A minibinder for a Sphingomonas hemerythrin domain-containing protein

The target is a hemerythrin domain-containing protein from an unclassified Sphingomonas.

Target sequence: MSHHSLERLIGDHRRIVALATALADAAVDPHQRPHQLRDAVDGLLEAVIPHLANGDRDIYPRLLACNDDPDARAAHDAIRRFEGAAVDWLGYGAHWHEEAIMRDRAGFAEATAQLIDQLHARMRSENELLYPLALQASAIRLRA

Starting binder sequence: MKTIEQLEKEIRETADEQKGIRETGRMYEASGASEGEKRNARRFLKKELEKLADRWEELALQL

Co-folded model of the target and the binder:
Amino acid sequence: MSHHSLERLIGDHRRIVALATALADAAVDPHQRPHQLRDAVDGLLEAVIPHLANGDRDIYPRLLACNDDPDARAAHDAIRRFEGAAVDWLGYGAHWHEEAIMRDRAGFAEATAQLIDQLHARMRSENELLYPLALQASAIRLRA
Amino acid sequence: MKTIEQLEKEIRETADEQKGIRETGRMYEASGASEGEKRNARRFLKKELEKLADRWEELALQL
Repeated sequence: MSHHSLERLIGDHRRIVALATALADAAVDPHQRPHQLRDAVDGLLEAVIPHLANGDRDIYPRLLACNDDPDARAAHDAIRRFEGAAVDWLGYGAHWHEEAIMRDRAGFAEATAQLIDQLHARMRSENELLYPLALQASAIRLRA
Repeated sequence: MKTIEQLEKEIRETADEQKGIRETGRMYEASGASEGEKRNARRFLKKELEKLADRWEELALQL
């Protein structure tokens, strides 16, 4: 049941930040070829999709089920703001195949920046509110 | 270098501090303070939550 750990979740955050920063830089670098950009997209998706799915499936429903805690409303609001993020990342990955990047480099860079900004906002909220609440509610454990 | 036991204690203390900041914010919102005072409190408390989030991450990376 509680196989999610703060240790792993924060490790995910650091890996995702590194991959997202590299992709954001690559997306505006004219020397990067479409296949290199797609490889970077693939690497980020492999880290992001499972991380978002773990939160959406295994952590956030437990926070949403907490009705007696004054912090429950703040958690509900934050989770609602992130609704659809995993779907957005999947759609991004499905749309921006190598040829799509080649045909619309500027659109790719804009879409990439927008999703990365949303991802940073989610990770900030997780450190400020959602993971501390999850730990206090025993929805996650400290270490695996 | 901190032990795992000490890291857990500090991580849980950080979560308690974050909870206290949110409680303080709710007290201000429910008070008779002016809208300007409430806005200033929100801004100040948000900065405190950001500092605690940084501390939270720093501690968790040591696990």

All structures and binding effects here are computed rather than measured, and may be mistaken.

The first mutant, p.Glu8Ser/p.Arg26Phe, severely compromises predicted affinity for the target. In the starting binder, Glu8 rests against target Leu142, while Arg26 lies on target Pro70 and forms a salt bridge with Asp71. The mutant cannot be placed reliably. Phenylalanine has no way to pair with an aspartate, but either mutation could be responsible.

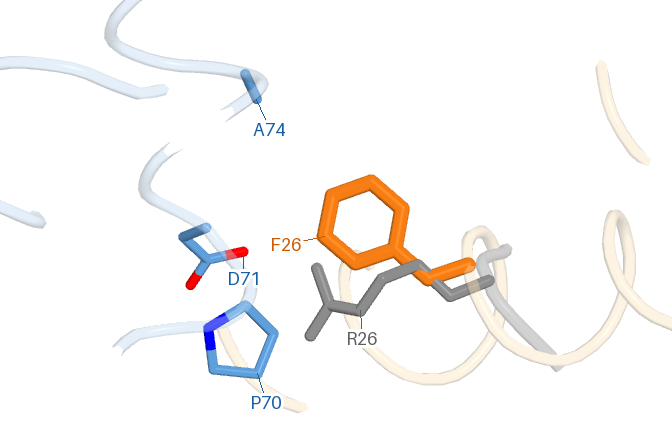
The p.Arg26Phe mutation laid onto the earlier pose, with the old side chain gray, the new one orange, and target Pro70, Asp71 and Ala74 blue. Here and below, any dashes link polar atoms that lie close in one sampled model; the discussion ignores those that don't recur across predictions.

For p.Ile11Thr/p.Asp16Glu/p.Glu57Arg, the direction of predicted binding is steeply downward. The original residues provide hydrophobic contact with target Leu6 and Leu142, a hydrogen bond to Gln136 and a salt bridge with Arg14, respectively. No dependable complex emerges, so lost packing and repulsion between binder Arg57 and target Arg14 are only possible causes.

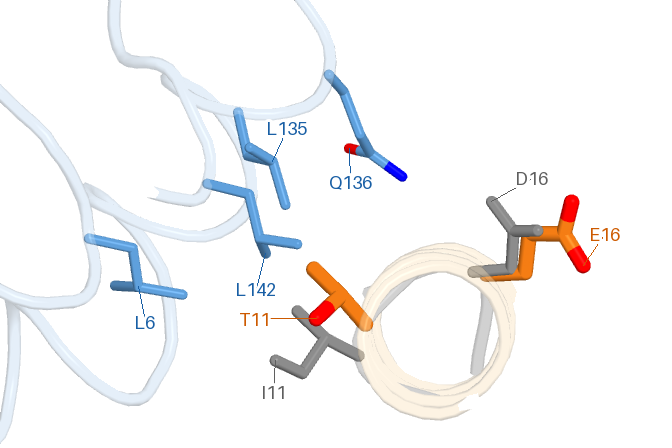
The p.Ile11Thr/p.Asp16Glu mutations overlaid on the earlier pose, near target Leu6, Gln136 and Leu142.

If p.Glu50Arg/p.Ala53Gly/p.Leu63Val is engineered into the binder, the target is expected to find it much the same partner. Binder position 50 turns a like-charge approach to target Glu128 into a salt bridge, but now sits near positive target Arg124. Gly53 only grazes target Asn127 and Glu128, where alanine packs, and Val63 loses target Glu7. Gains and losses may cancel, and the start remains the running best.

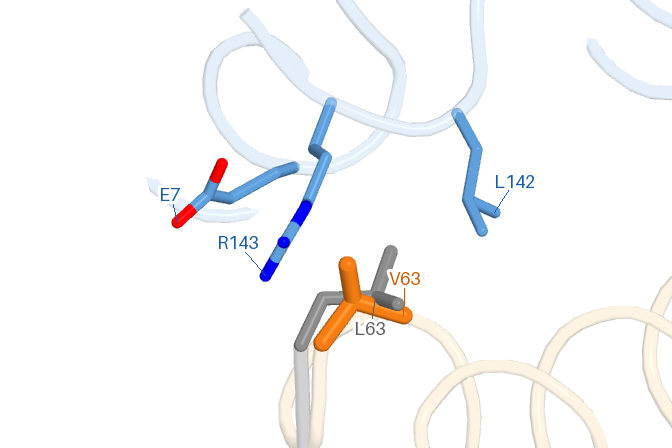
The p.Leu63Val mutation beside target Glu7, Leu142 and Arg143.

Modelling p.Arg26Tyr suggests better binding to the target. Tyrosine keeps the contact with target Pro70 and replaces the salt bridge to Asp71 with packing and a hydrogen bond. A ring tipped with a hydroxyl seems to suit this pairing of proline and aspartate. The mutant becomes the running best.

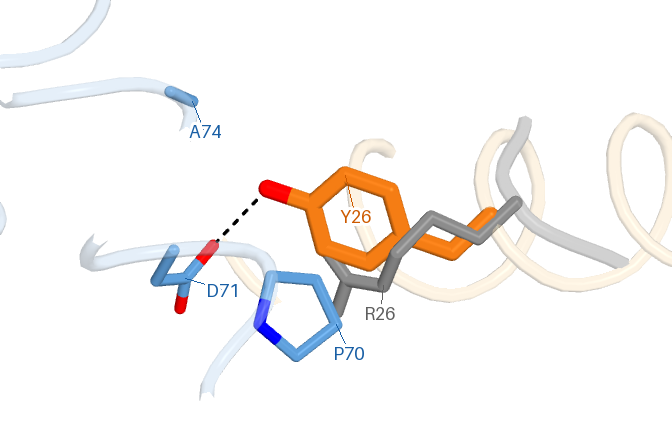
The p.Arg26Tyr mutation beside target Pro70, Asp71 and Ala74.

Predicted affinity following p.Arg12Phe/p.Lys19Tyr turns out far lower. In the running best, Arg12 touches target Leu142 and Lys19 forms a salt bridge with target Asp71. The mutant's placement is uncertain, though removing positive charge next to that aspartate may contribute.

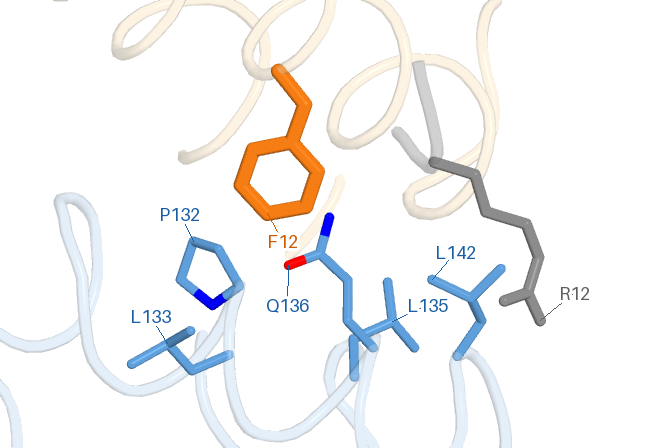
The p.Arg12Phe mutation overlaid on the earlier pose, near target Leu135, Gln136 and Leu142.

With the running best as the baseline, p.Ala15Arg/p.Asp16Ser/p.Glu57Lys sharply lowers predicted affinity. Beforehand, Ala15 sits against target Pro132 and Gln136, Asp16 hydrogen-bonds to that glutamine, and Glu57 only brushes target Ile10 and Asn127. Without a trustworthy model of the new complex, the loss cannot be traced, although all three mutations shift the charge in the positive direction.

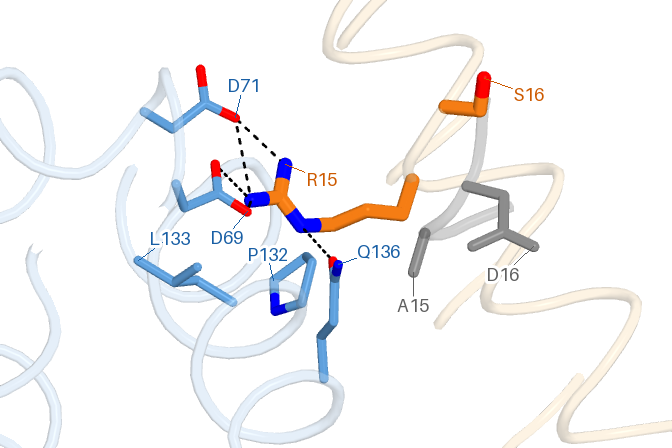
The p.Ala15Arg/p.Asp16Ser mutations near target Asp71, Pro132 and Gln136.

The p.Arg22His/p.Lys46Asn mutations greatly weaken modelled affinity. Binder Arg22 pairs with target Asp71 and lies along Leu129 and Leu133, while binder Lys46 pairs with target Glu128. No convincing binding mode is found. The shorter, largely neutral replacements probably give up both salt bridges.

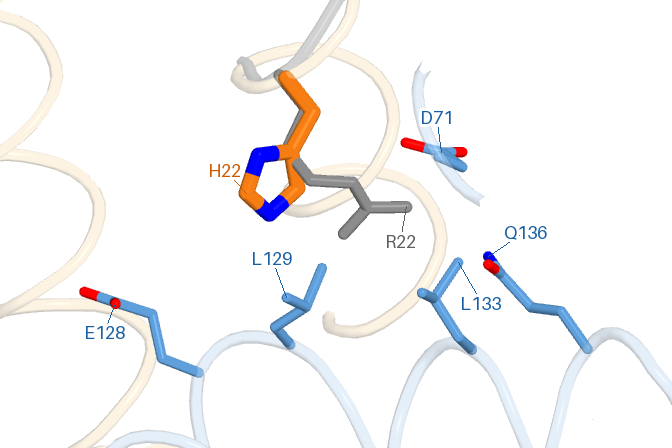
The p.Arg22His mutation overlaid on the earlier pose, near target Asp71, Leu129 and Leu133.

With p.Glu8Arg/p.Leu61Ile, predicted binding moves far downward. Binder Glu8 contacts target Leu142, and binder Leu61 covers target Ile10 and Arg14. The new contacts are unresolved. An arginine might be repelled by target Arg143, and the β-branched isoleucine might fit less well than leucine.

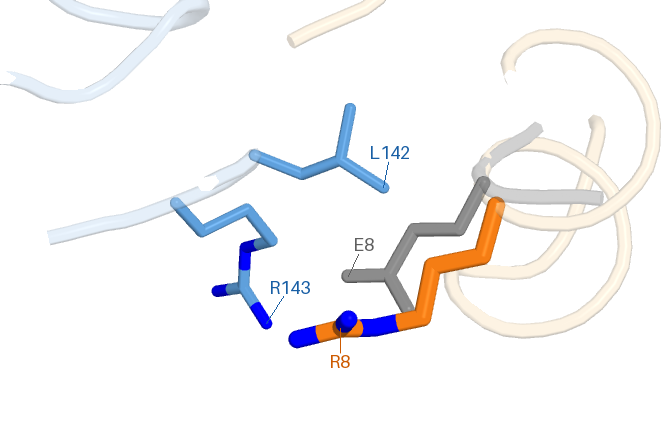
The p.Glu8Arg mutation overlaid on the earlier pose, near target Leu142 and Arg143.

Engineering in p.Tyr26Val is expected to make the binder a much looser partner. Valine makes no lasting contact with the target, giving up the packing against Pro70 and Asp71 and the hydrogen bond to Asp71. As this mutation stands alone, it suggests that binder position 26 needs enough length to reach that patch.

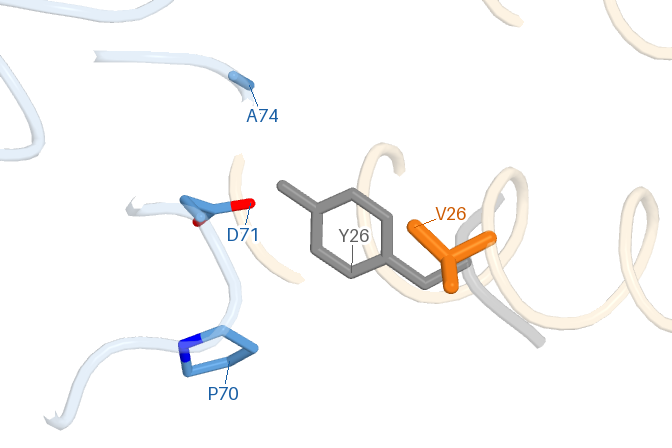
The p.Tyr26Val mutation with target Pro70, Asp71 and Ala74.

Modelling p.Ala15Val/p.Leu61Asp/p.Leu63Gln suggests much poorer binding, with no reliable bound arrangement. In the running best, Ala15 meets target Pro132 and Gln136, Leu61 meets target Ile10 and Arg14, and Leu63 meets target Glu7 and Arg143. Making both leucines polar plausibly costs hydrophobic packing, but the three effects cannot be separated.

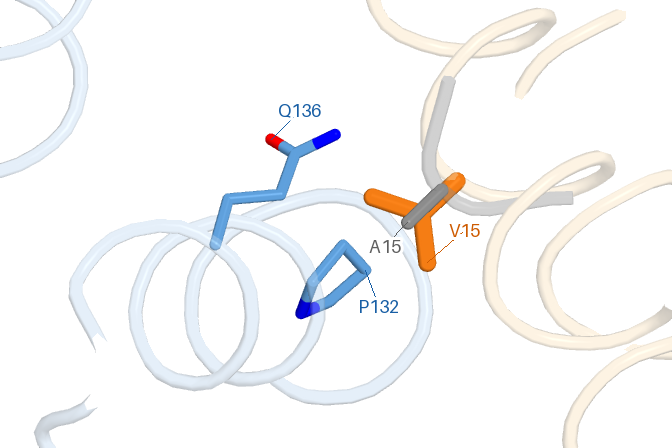
The p.Ala15Val mutation overlaid on the earlier pose, near target Pro132 and Gln136.

Computed affinity after p.Ile4Val/p.Tyr26Phe/p.Leu61Ile comes out much lower. Binder Val4 still touches target Arg143. Phe26 keeps target Pro70 but, lacking the hydroxyl, loses Asp71, and Ile61 keeps target Arg14 but loses Ile10. Either loss could matter.

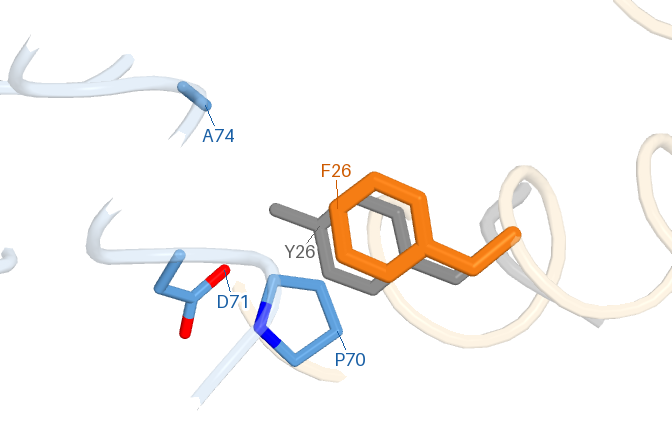
The p.Tyr26Phe mutation beside target Pro70, Asp71 and Ala74.

Relative to the running best, p.Glu57Asp greatly reduces predicted affinity. The glutamate only skims target Ile10 and Asn127, whereas the aspartate gains a hydrogen bond to Asn127, so the contacts do not explain the drop. One possibility is that aspartate, a poorer helix former, unsettles the binder's second helix.

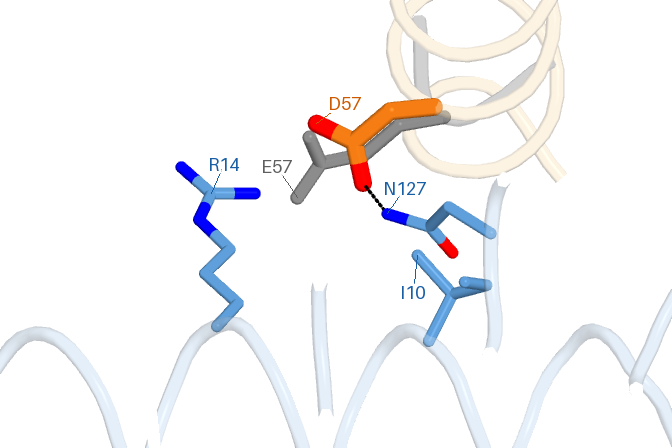
The p.Glu57Asp mutation near target Ile10, Arg14 and Asn127.

The p.Lys46Gln/p.Trp56Phe mutations boost predicted affinity for the target. On the second helix, Gln46 trades a salt bridge with target Glu128 for a hydrogen bond. Phe56 retains tryptophan's contacts with target Leu6, Tyr131 and Pro132, but not Asn127 or Leu135. Elsewhere, binder Arg22 gains a hydrogen bond to the backbone of target Glu128, and binder Leu63 reaches target Leu142. The smaller ring may let the helices settle better, though neither mutation is tested alone. Both are carried forward.

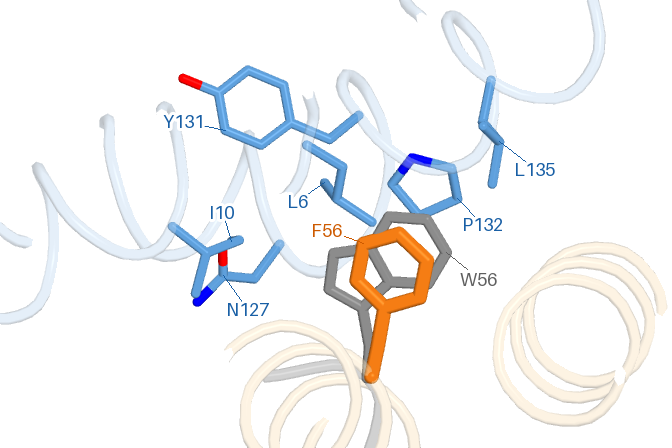
The p.Trp56Phe mutation among target Leu6, Tyr131, Pro132 and Leu135.

For p.Arg12Tyr/p.Glu23Met/p.Glu58Asp, predicted binding shows no real shift. Tyr12 keeps target Leu135 but loses Leu142, Met23 makes a new contact with target Asp71, and binder position 58 stays off the interface. The backbone of binder Ala15 also loses its hydrogen bond to target Gln136. These changes may offset one another, and none is kept.

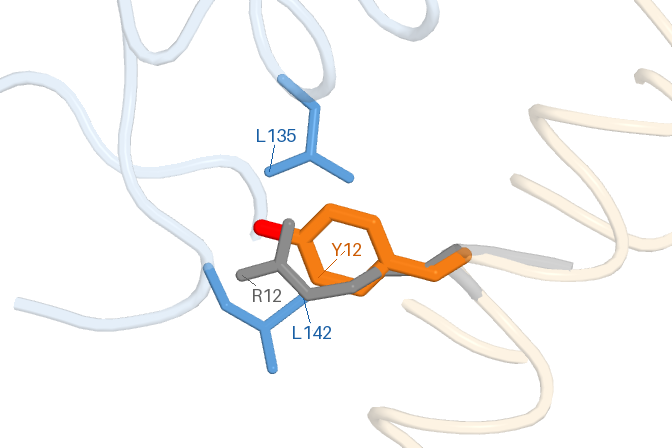
The p.Arg12Tyr mutation near target Leu135 and Leu142.

If p.Ala15Leu is introduced, the target is predicted to find the binder a roughly unchanged partner. Leucine stays on target Pro132 and exchanges Gln136 for Leu135, while the hydrogen bonds from binder positions 15 and 16 to target Gln136 disappear. Added hydrophobic contact perhaps just pays for them. The running best keeps alanine.

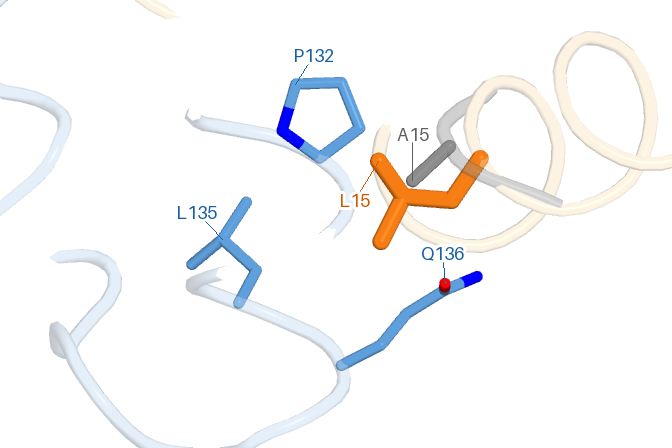
The p.Ala15Leu mutation beside target Pro132, Leu135 and Gln136.

Calculations on p.Ile11Phe/p.Ala15Asn suggest far poorer binding. Before the change, Ile11 lies against target Leu142 and Ala15 against target Pro132 and Gln136. The mutant has no credible docked position. A bulky ring may crowd the first site, or a polar amide may sit poorly against the proline.

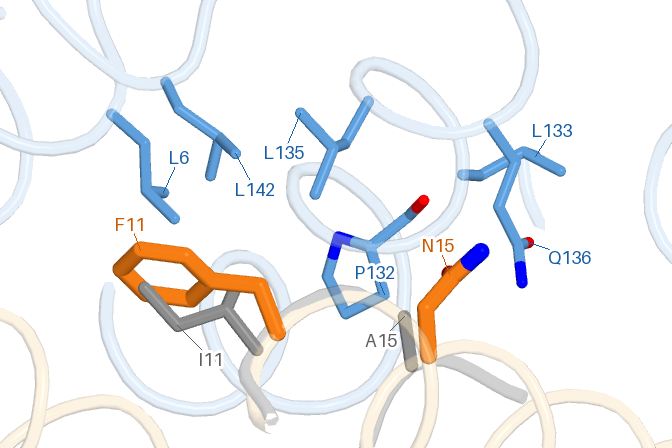
The p.Ile11Phe/p.Ala15Asn mutations overlaid on the earlier pose, near target Leu6, Pro132, Gln136 and Leu142.

Predicted affinity following p.Leu7Ile/p.Arg12Tyr/p.Ala15Val turns out higher. Binder position 7 has no stable target contact before or after. Tyr12 holds target Leu142 but leaves Leu135, and Val15 fits against target Pro132 and Gln136 without alanine's backbone hydrogen bond. Binder Ile11 gains target Leu6, and binder Phe56 gains target Asn127 and Leu135, while binder Asp16 and Arg22 lose hydrogen bonds. Better packing may outweigh the polar losses, but no single mutation can take the credit. All three join the running best.

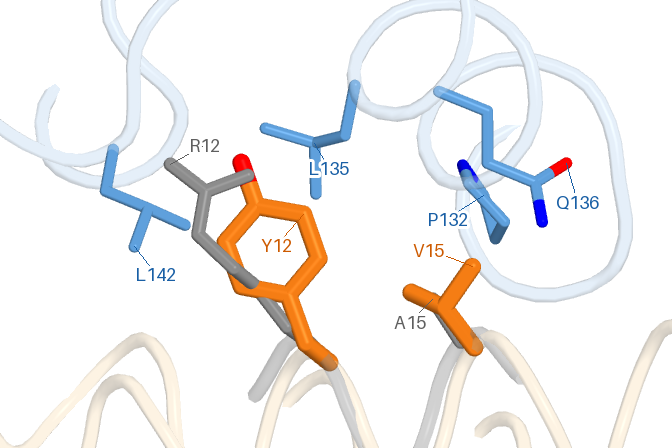
The p.Arg12Tyr/p.Ala15Val mutations beside target Pro132, Leu135, Gln136 and Leu142.

Against that baseline, p.Val15Tyr/p.Glu50Arg/p.Ala60Ile strongly lowers modelled affinity. Tyr15 adds a hydrogen bond to target Gln136, Arg50 pairs with target Glu128 but approaches Arg124, and Ile60 touches target Glu7 as well as Leu6 and Ile10. Meanwhile, binder Ile11, Tyr12 and Gln18 lose their links to target Leu6, Leu142 and Asn127, respectively. The larger side chains may be wedging the surfaces apart, and they are not kept.

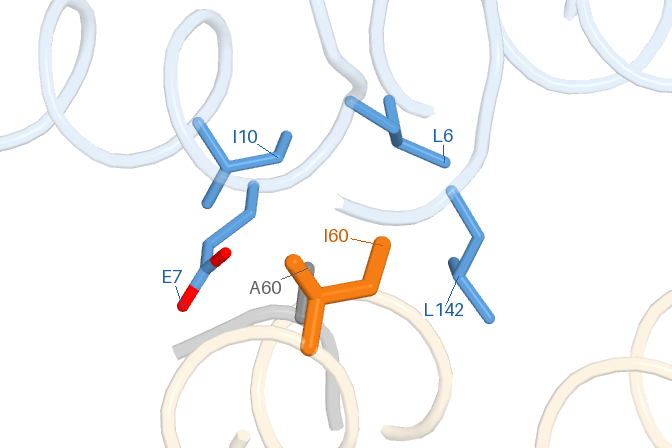
The p.Ala60Ile mutation near target Leu6, Glu7 and Ile10.

The best design overall is p.Leu7Ile/p.Arg12Tyr/p.Ala15Val/p.Arg26Tyr/p.Lys46Gln/p.Trp56Phe. It is predicted to bind far better than the start, and its interface is modelled with confidence.

Final binder sequence: MKTIEQIEKEIYETVDEQKGIRETGYMYEASGASEGEKRNARRFLQKELEKLADRFEELALQL

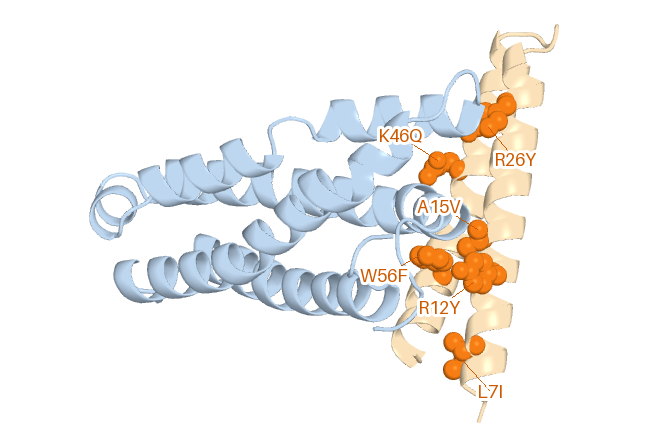
The whole final complex, with the target pale blue, the binder pale orange and the side chains that differ from the start as orange spheres.

The predictions favor a binder that covers target Leu6, Ile10, Tyr131, Pro132, Leu135 and Leu142 with closely fitting hydrophobic side chains. Binder Ile11, Tyr12, Val15, Phe56, Ala60, Leu61 and Leu63 supply that surface. Position 15 accommodates alanine, valine or leucine. The clearest single preference is tyrosine at 26, which reaches target Pro70 and hydrogen-bonds to Asp71.

Around this core, the favored design keeps positive Lys19 and Arg22 facing target Asp71, and negative Glu8 and Glu57 facing target Arg143 and Arg14. The amides of binder Gln18 and Gln46 hydrogen-bond to the target's Asn127 backbone and to Glu128, respectively.

The predictions argue directly against valine at binder position 26 and aspartate at 57. Less certainly, since these mutations come only in combinations, they disfavor phenylalanine at 26, charge reversal at 8 or 57, loss of charge at 19 or 22, replacing Ile11 or Leu61, extra bulk at 60, and arginine, asparagine or tyrosine at 15.